The binder covered a mixed surface of strands and helices on a bacterial virulence factor domain-containing protein. That surface included two tryptophans and an arginine on the strands, a proline-rich stretch leading into a helix with acidic side chains, and a neighbouring helix bearing a tyrosine and a leucine.

Target sequence: MATYKILYWQEVPSQIRAEDGEDEITLPMPPKFMERIDQLATQRGLHGSDDYLAQWRWSDEEEREGSAQEVAEAVKAELESNCP

The starting design, a 93-residue minibinder: MSKEELIKKLEEALEKVKKGEFTSEDVEDTAQAVVEYYKDSPEEFKKDIEEFVEKHSDLKKALIKLIKYLFSYLIFEIPEEVKKFVLKLLKRQ

Co-folded model of the target and the binder:
């Protein structure tokens, strides 16, 4: 049983952090997600400023069966499949 | 790891970014090495970022991409002063 949370910049996920009683795992999304964040920050006038930094937020923590690594990989795969 | 090993890893990462071959596994590996090396040395981190940017100024596009790719991994692992420094450098690029 692991808990996990997702780091977002506004609506875009950038990494998953999962932990169990043994390990803490940080797993980044593929680089195209950061490219999307950069694109939106520019489009929305938030790039390179305190406003940009203020957009980073953690999701609520959730539980899932598996090790921290297994859960992080599963969540990453799900987020990748939801990316348009 | 030594600074020389870290610089080599960063140079390899930069080349992968230039080729469009930088993966999420590369992000994790590269960012983790940076955080571990500099976690207690924010002034050295800022100095070495400037030196690395100057050394590879001919690869400016790839360098900007590399920094941006690593940033989400680094944002809660590095001191606020370093984060603001990095964003300031990105504006100058």
């Amino acid at each position: 049983m692991a808990t996990y949370k997702i780091l977002y910049w506004q609506e875009v996920p950038s990494q998953i952090r999962a932990e169990d009683g043994e390990d803490e795992i940080t797993l980044p999304m593929p680089p195209k997600f950061m490219e999307r964040i950069d694109q939106l920050a520019t489009q929305r006038g938030l790039h390179g400023s305190d406003d940009y930094l203020a957009q980073w937020r953690w999701s609520d923590e959730e539980e899932r069966e598996g090790s921290a690594q297994e859960v992080a990989e599963a969540v990453k795969a799900e987020l990748e499949s939801n990316c348009p | 790891m030594s600074k020389e090993e870290l610089i080599k890893k960063l140079e390899e990462a930069l080349e992968k970014v230039k080729k469009g071959e930088f993966t999420s596994e590369d992000v994790e590996d590269t960012a983790q090495a940076v955080v571990e090396y500099y976690k207690d040395s924010p002034e050295e981190f800022k100095k070495d970022i400037e030196e690395f940017v100057e050394k590879h100024s001919d690869l400016k596009k790839a360098l900007i991409k590399l920094i941006k790719y690593l940033f989400s991994y680094l944002i809660f692992e590095i001191p606020e002063e370093v984060k603001k420094f990095v964003l300031k450098l990105l504006k100058r690029q």

The binder met the target with its second, fourth and fifth helices and the loop after the fourth. All structures and effects described here were computed by a predictive model, not measured. Each variant carried one mutation and was compared with the template, meaning the best design up to that point.

L87A shortened a leucine on the binder's fifth helix that rested against the target's Y52 and L53. After this mutation the binder was predicted to bind more loosely, and the leucine stayed. The variant could not be placed on the target with confidence, so its contacts were unknown. Alanine was probably too small to cover that hydrophobic pair.

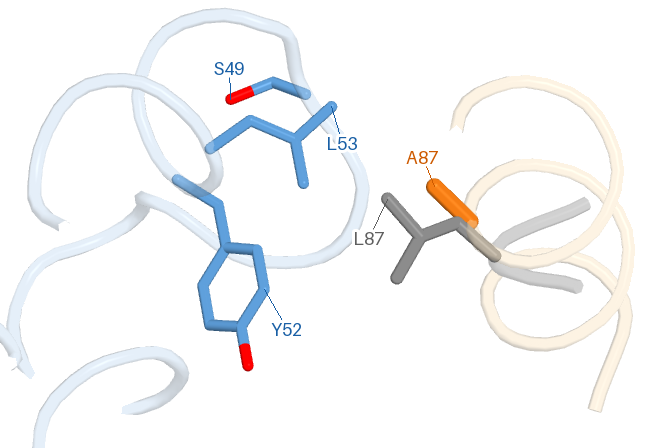
L87A is shown with the old side chain in gray, the new one in orange and the target's S49, Y52 and L53 in blue. The close-ups each come from a single predicted structure, whose polar contacts are dashed; only those that persist from model to model count as bonds in the text.

E25Q removed the charge from a second-helix glutamate that had no consistent contact with the target. Set against the template, the variant's predicted binding was judged about equivalent, and it was not adopted. The glutamine found no lasting partner either, which suggested that this side chain contributed little to the interface.

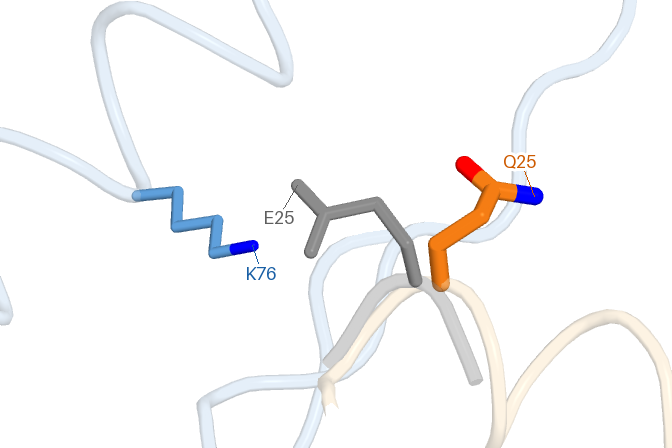
E25Q is shown with the target's K76.

F76M replaced a phenylalanine in the binder's loop, where it lay against the target's L7 and W58. Predicted binding improved, and the variant became the template. Methionine touched the same two residues, while the binder's Y73 gained a backbone hydrogen bond to the target's Q15. A flexible, unbranched chain may have settled there more easily than a rigid ring.

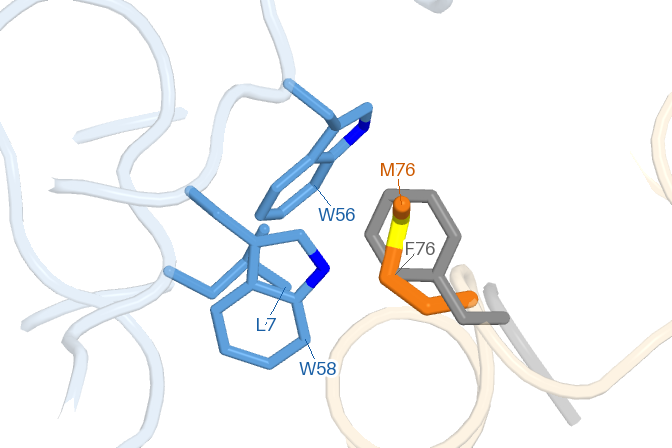
F76M is shown with the target's L7, W56 and W58.

F71W enlarged an aromatic residue on the fourth helix that touched the target's L53. With this mutation the binder was expected to bind far more loosely, and F71 was retained. No reliable bound arrangement emerged. The larger indole may not have fitted the space available to a phenyl ring.

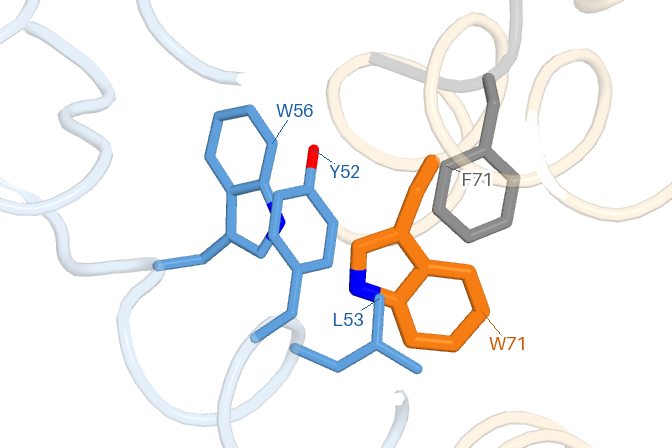
F71W is shown with the target's Y52, L53 and W56.

E77A removed the loop carboxylate that formed a salt bridge with the target's R17. The variant's computed binding was judged worse than the template's, so the glutamate stayed. The modelled complex was too uncertain to read for contacts, but the loss of the charge pair was the simplest explanation.

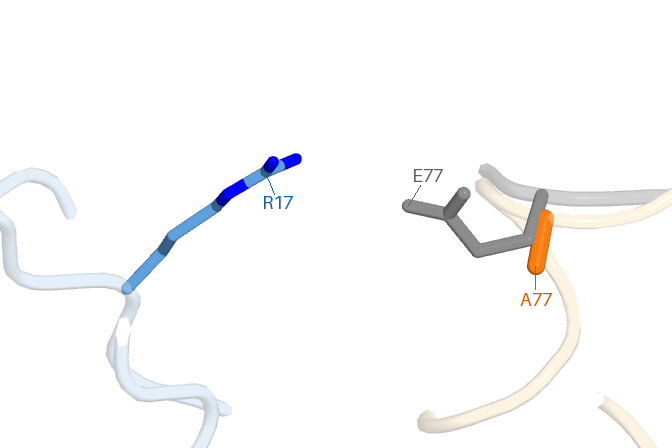
E77A is shown with the target's R17.

K84R exchanged one basic residue for another on the fifth helix, where the lysine only grazed the target's D50 and L53. Modelled binding remained comparable, and the template was unchanged. Arginine formed a salt bridge with D50 and leaned on L53. Exposed charge pairs often repay little more than the cost of shedding water, which may explain why these contacts brought no clear benefit.

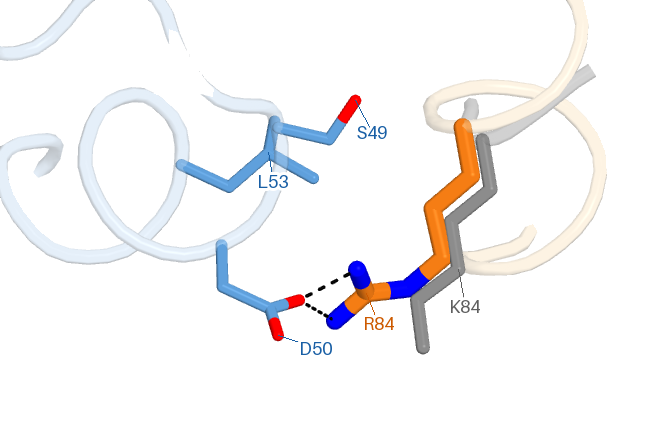
K84R is shown with the target's S49, D50 and L53.

V27I added one carbon to a second-helix valine that sat against the target's P28. After this mutation the binder was predicted to bind far more tightly, and I27 joined M76 in the template. Isoleucine reached the target's P31 as well as P28, and the binder's S24 came against the target's P30. Proline rings offer nonpolar surface, and the longer side chain probably covered it more fully.

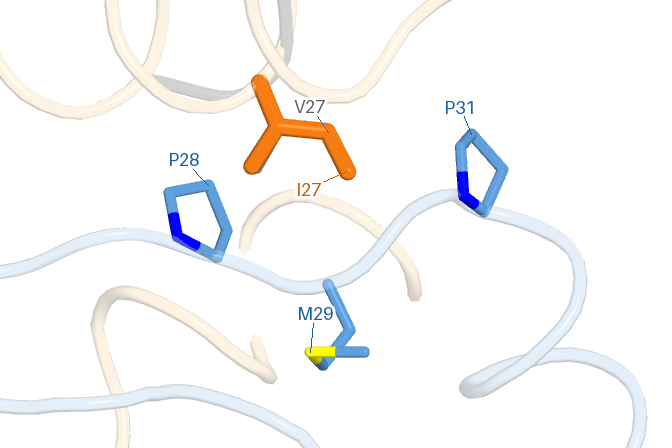
V27I is shown with the target's P28, M29 and P31.

S72L put a bulky hydrophobic residue on the fourth helix, in place of a serine that made a backbone hydrogen bond to the target's Q15. Its predicted binding was judged far worse, and it was set aside. Leucine touched the target's M34, I37 and W56, and the binder's Y73 gained a hydrogen bond to the backbone of the target's T26. However, position 72 lost its bond to Q15, and the binder's S24 and F71 came away from the target's P30 and L53, respectively. The extra bulk seemed to wedge the binder out of position.

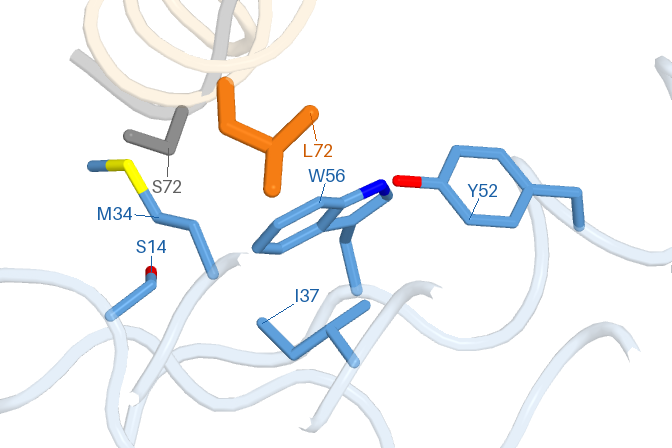
S72L is shown with the target's S14, M34, I37, Y52 and W56.

S72G removed the side chain of that same serine, the backbone partner of the target's Q15. Computed binding improved, and glycine was carried forward. The bond to Q15 survived, and the binder's Y73 gained a hydrogen bond to the target's T26 backbone, although the binder's S24 left the target's P30. Those last two shifts had also occurred with leucine, so they did not explain the gain. Glycine usually destabilizes a helix, but here it may have allowed a closer approach to the target.

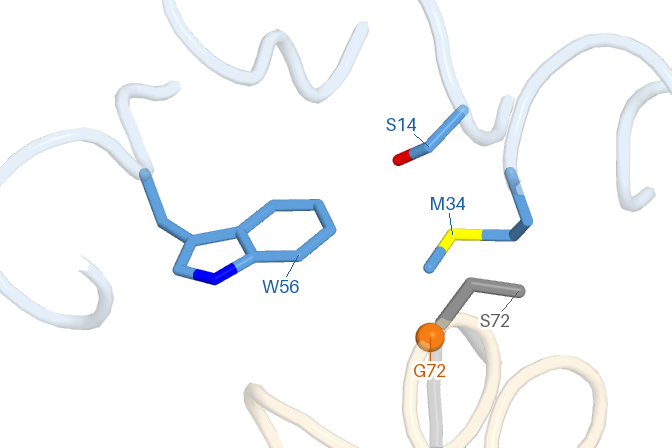
S72G is shown with the target's S14, M34 and W56.

I75L moved the branch point of a fourth-helix side chain that lay on the target's W56. The resulting binder was expected to bind more loosely, and isoleucine was kept. Leucine still touched W56, and the binder's F71 picked up the target's Y52, but the hydrogen bond from the binder's Y73 to the target's T26 disappeared. Since the two residues are alike in size and hydrophobicity, shape probably made the difference.

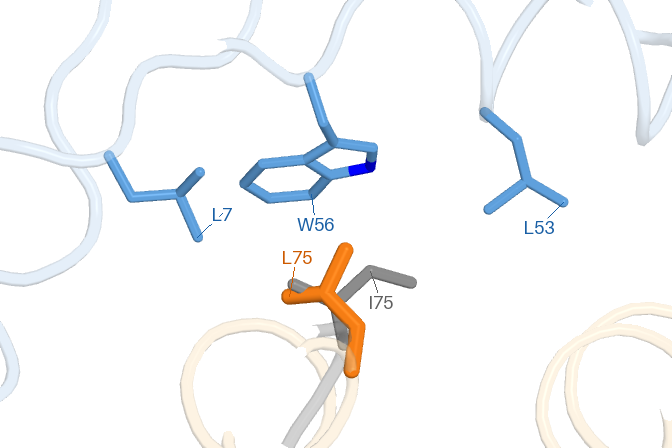
I75L is shown with the target's L7, L53 and W56.

K91R altered a fifth-helix lysine that just brushed the target's H47, G48 and S49. Compared with the template, its modelled binding was judged much the same, and it was not taken up. Arginine made equally marginal contact, as might be expected of a conservative mutation at the rim of an interface.

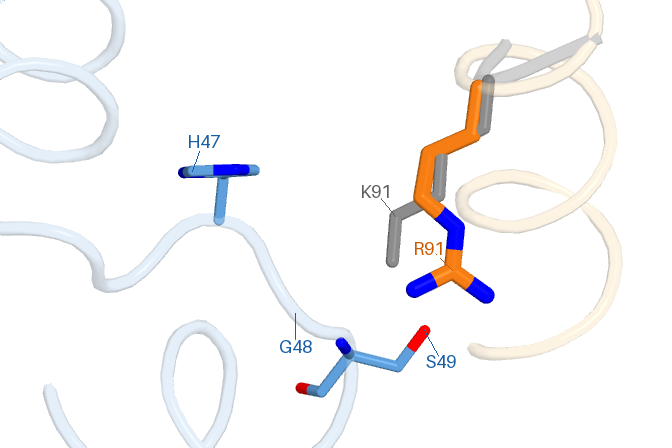
K91R is shown with the target's H47, G48 and S49.

I75G stripped away the binder side chain that rested on the target's W56. Predicted binding deteriorated sharply, and the template kept I75. The variant had no dependable position on the target. It likely suffered both from leaving the tryptophan uncovered and from placing another glycine in the fourth helix, one turn from G72.

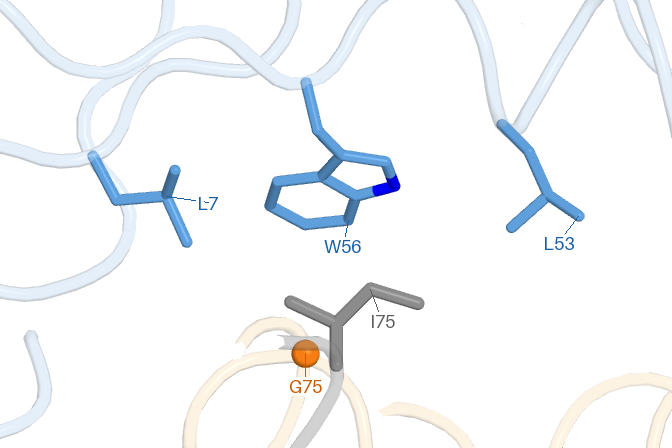
I75G is shown laid onto the template's pose, with the target's L7, L53 and W56.

Y73N put a small amide on the fourth helix in place of a tyrosine. That residue had lain across the target's T26 and P28, with a hydrogen bond to the T26 backbone and a backbone hydrogen bond to the target's Q15. After the mutation the binder was predicted to bind far more loosely, and the variant was dropped. Asparagine kept only the P28 contact, while the binder's F71 gained one with the target's Y52. A short polar side chain apparently could not replace the broad face of a ring on this strand.

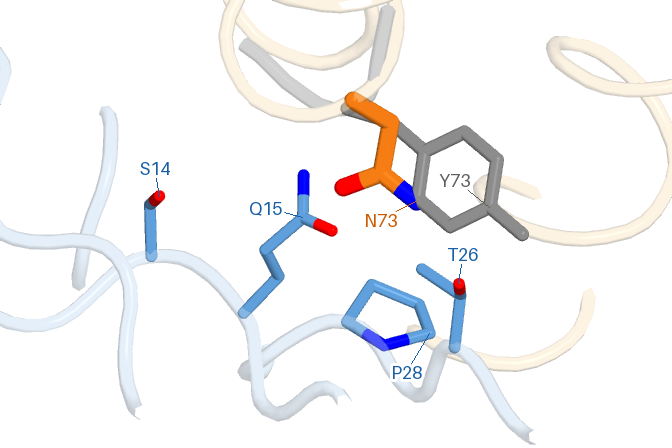
Y73N is shown with the target's S14, Q15, T26 and P28.

I27E introduced a charge where the binder's isoleucine spanned the target's P28 and P31. The variant's computed binding was judged far worse, and I27 remained. No trustworthy complex was obtained. Proline has no hydrogen bond donor to offer a carboxylate, so burying one against these rings was probably costly.

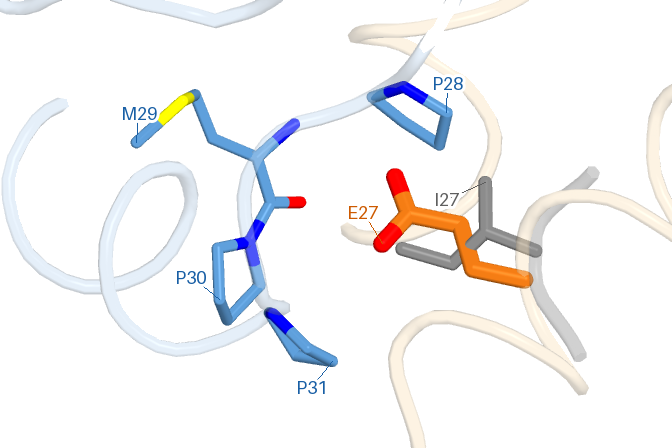
I27E is shown with the target's P28, M29, P30 and P31.

M76E introduced a charge in the binder's loop, where methionine touched the target's L7 and W58. Predicted binding remained comparable, and methionine stayed in the template. Glutamate kept both contacts and added a hydrogen bond to W58. Elsewhere, the binder's S24 moved from the target's P28 to P30, its F71 and K84 met the target's Y52 and L53, and its Y73 lost the bond to the target's T26. Glutamate's flexible stem may have stood in for methionine, with the new hydrogen bond offsetting the cost of the charge.

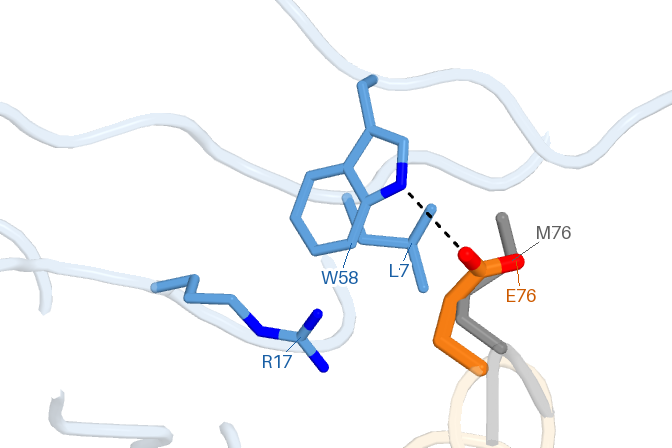
M76E is shown with the target's L7, R17 and W58.

E28I placed a hydrophobic residue on the second helix, where a glutamate leaned on the target's P28. With this mutation the binder was expected to bind about as before, so the template did not change. Isoleucine touched the same proline, while the binder's S24 lost its contact there. Reaching no further target residues, the nonpolar side chain seemingly had little to add.

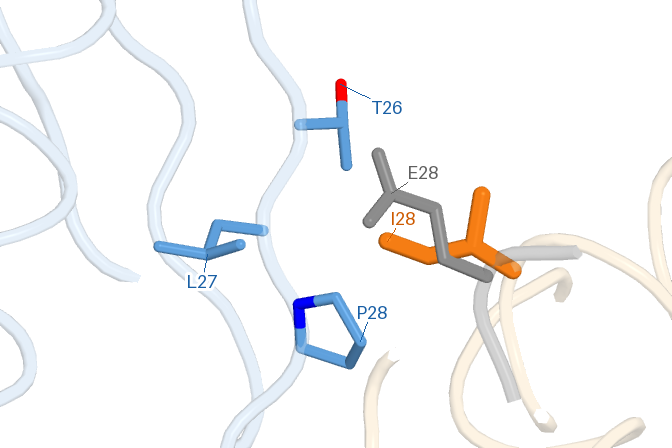
E28I is shown with the target's T26, L27 and P28.

Y73F removed the hydroxyl from the binder tyrosine that covered the target's T26 and P28 and hydrogen bonded to the T26 backbone. Its predicted binding was judged better, and it became the template. Phenylalanine gave up that bond but kept the backbone bond to the target's Q15, and it lay against the target's Q15, T26, L27 and P28. Together with the asparagine result, this suggested that the ring mattered most and could sit more snugly without the hydroxyl.

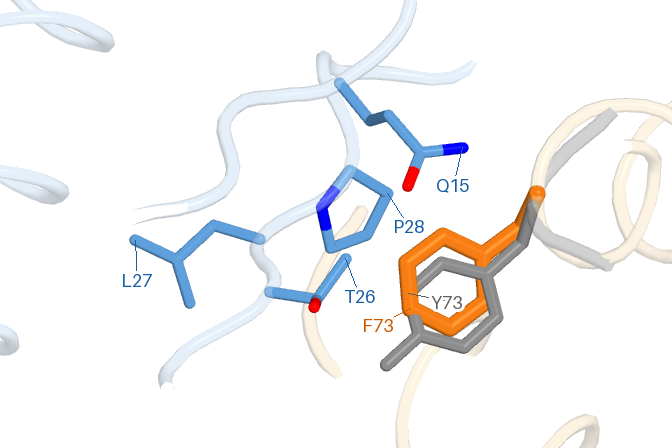
Y73F is shown with the target's Q15, T26, L27 and P28.

S24D put an acid in place of a second-helix serine that touched the target's P28 and hydrogen bonded to the target's K76. Modelled binding deteriorated, and serine was retained. Aspartate formed a salt bridge with K76 and shifted from P28 to the target's P30, but it also lay close to the target's E80. Repulsion between the two acids may have outweighed the new charge pair.

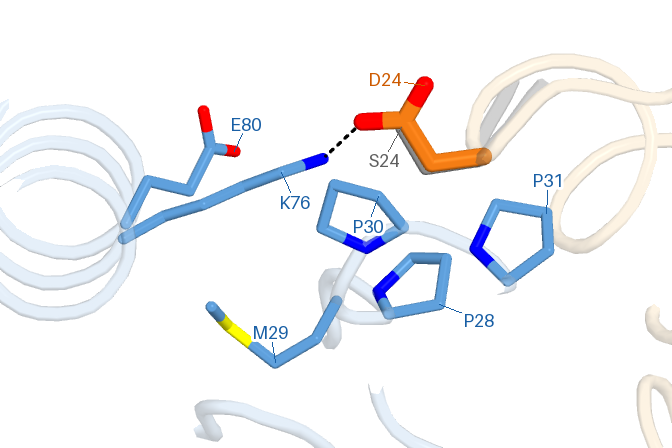
S24D is shown with the target's P28, M29, P30, P31, K76 and E80.

The best design overall carried V27I, S72G, Y73F and F76M. It was predicted to bind far better than the starting design, and its interface was modelled with confidence.

Final sequence: MSKEELIKKLEEALEKVKKGEFTSEDIEDTAQAVVEYYKDSPEEFKKDIEEFVEKHSDLKKALIKLIKYLFGFLIMEIPEEVKKFVLKLLKRQ

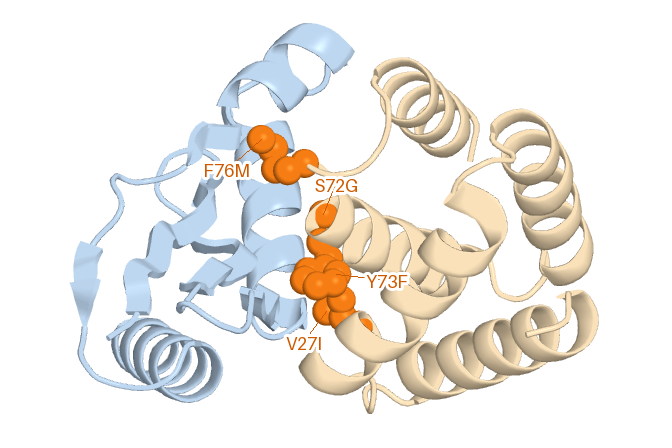
The whole final complex is shown with the target in pale blue, the binder in pale orange and the side chains that differ from the start as orange spheres.

The predictions favored closely fitted nonpolar side chains at the centre of the interface: isoleucine at binder position 27 against the target's P28 and P31, phenylalanine at 73 along the target's T26 to P28, isoleucine at 75 on the target's L53 and W56, and leucine at 87 on the target's Y52 and L53. Binder position 72 did best with no side chain. At binder position 76, facing the target's L7 and W58, flexible methionine was preferred to phenylalanine, and glutamate served about as well as methionine.

Around that centre, the predictions favored keeping the binder's E77 paired with the target's R17, and a neutral serine at 24 beside the target's K76. The binder's K68 and Y69 also engaged the target's D38 and E35, but they were never mutated, so their importance was untested. The mutations tried at binder positions 25, 28, 84 and 91 made little computed difference. The changes to avoid in the binder, according to the predictions, were added bulk at 71 or 72, an acid at 24 or 27, altered branching at 75, and a much smaller side chain at 73, 75, 77 or 87.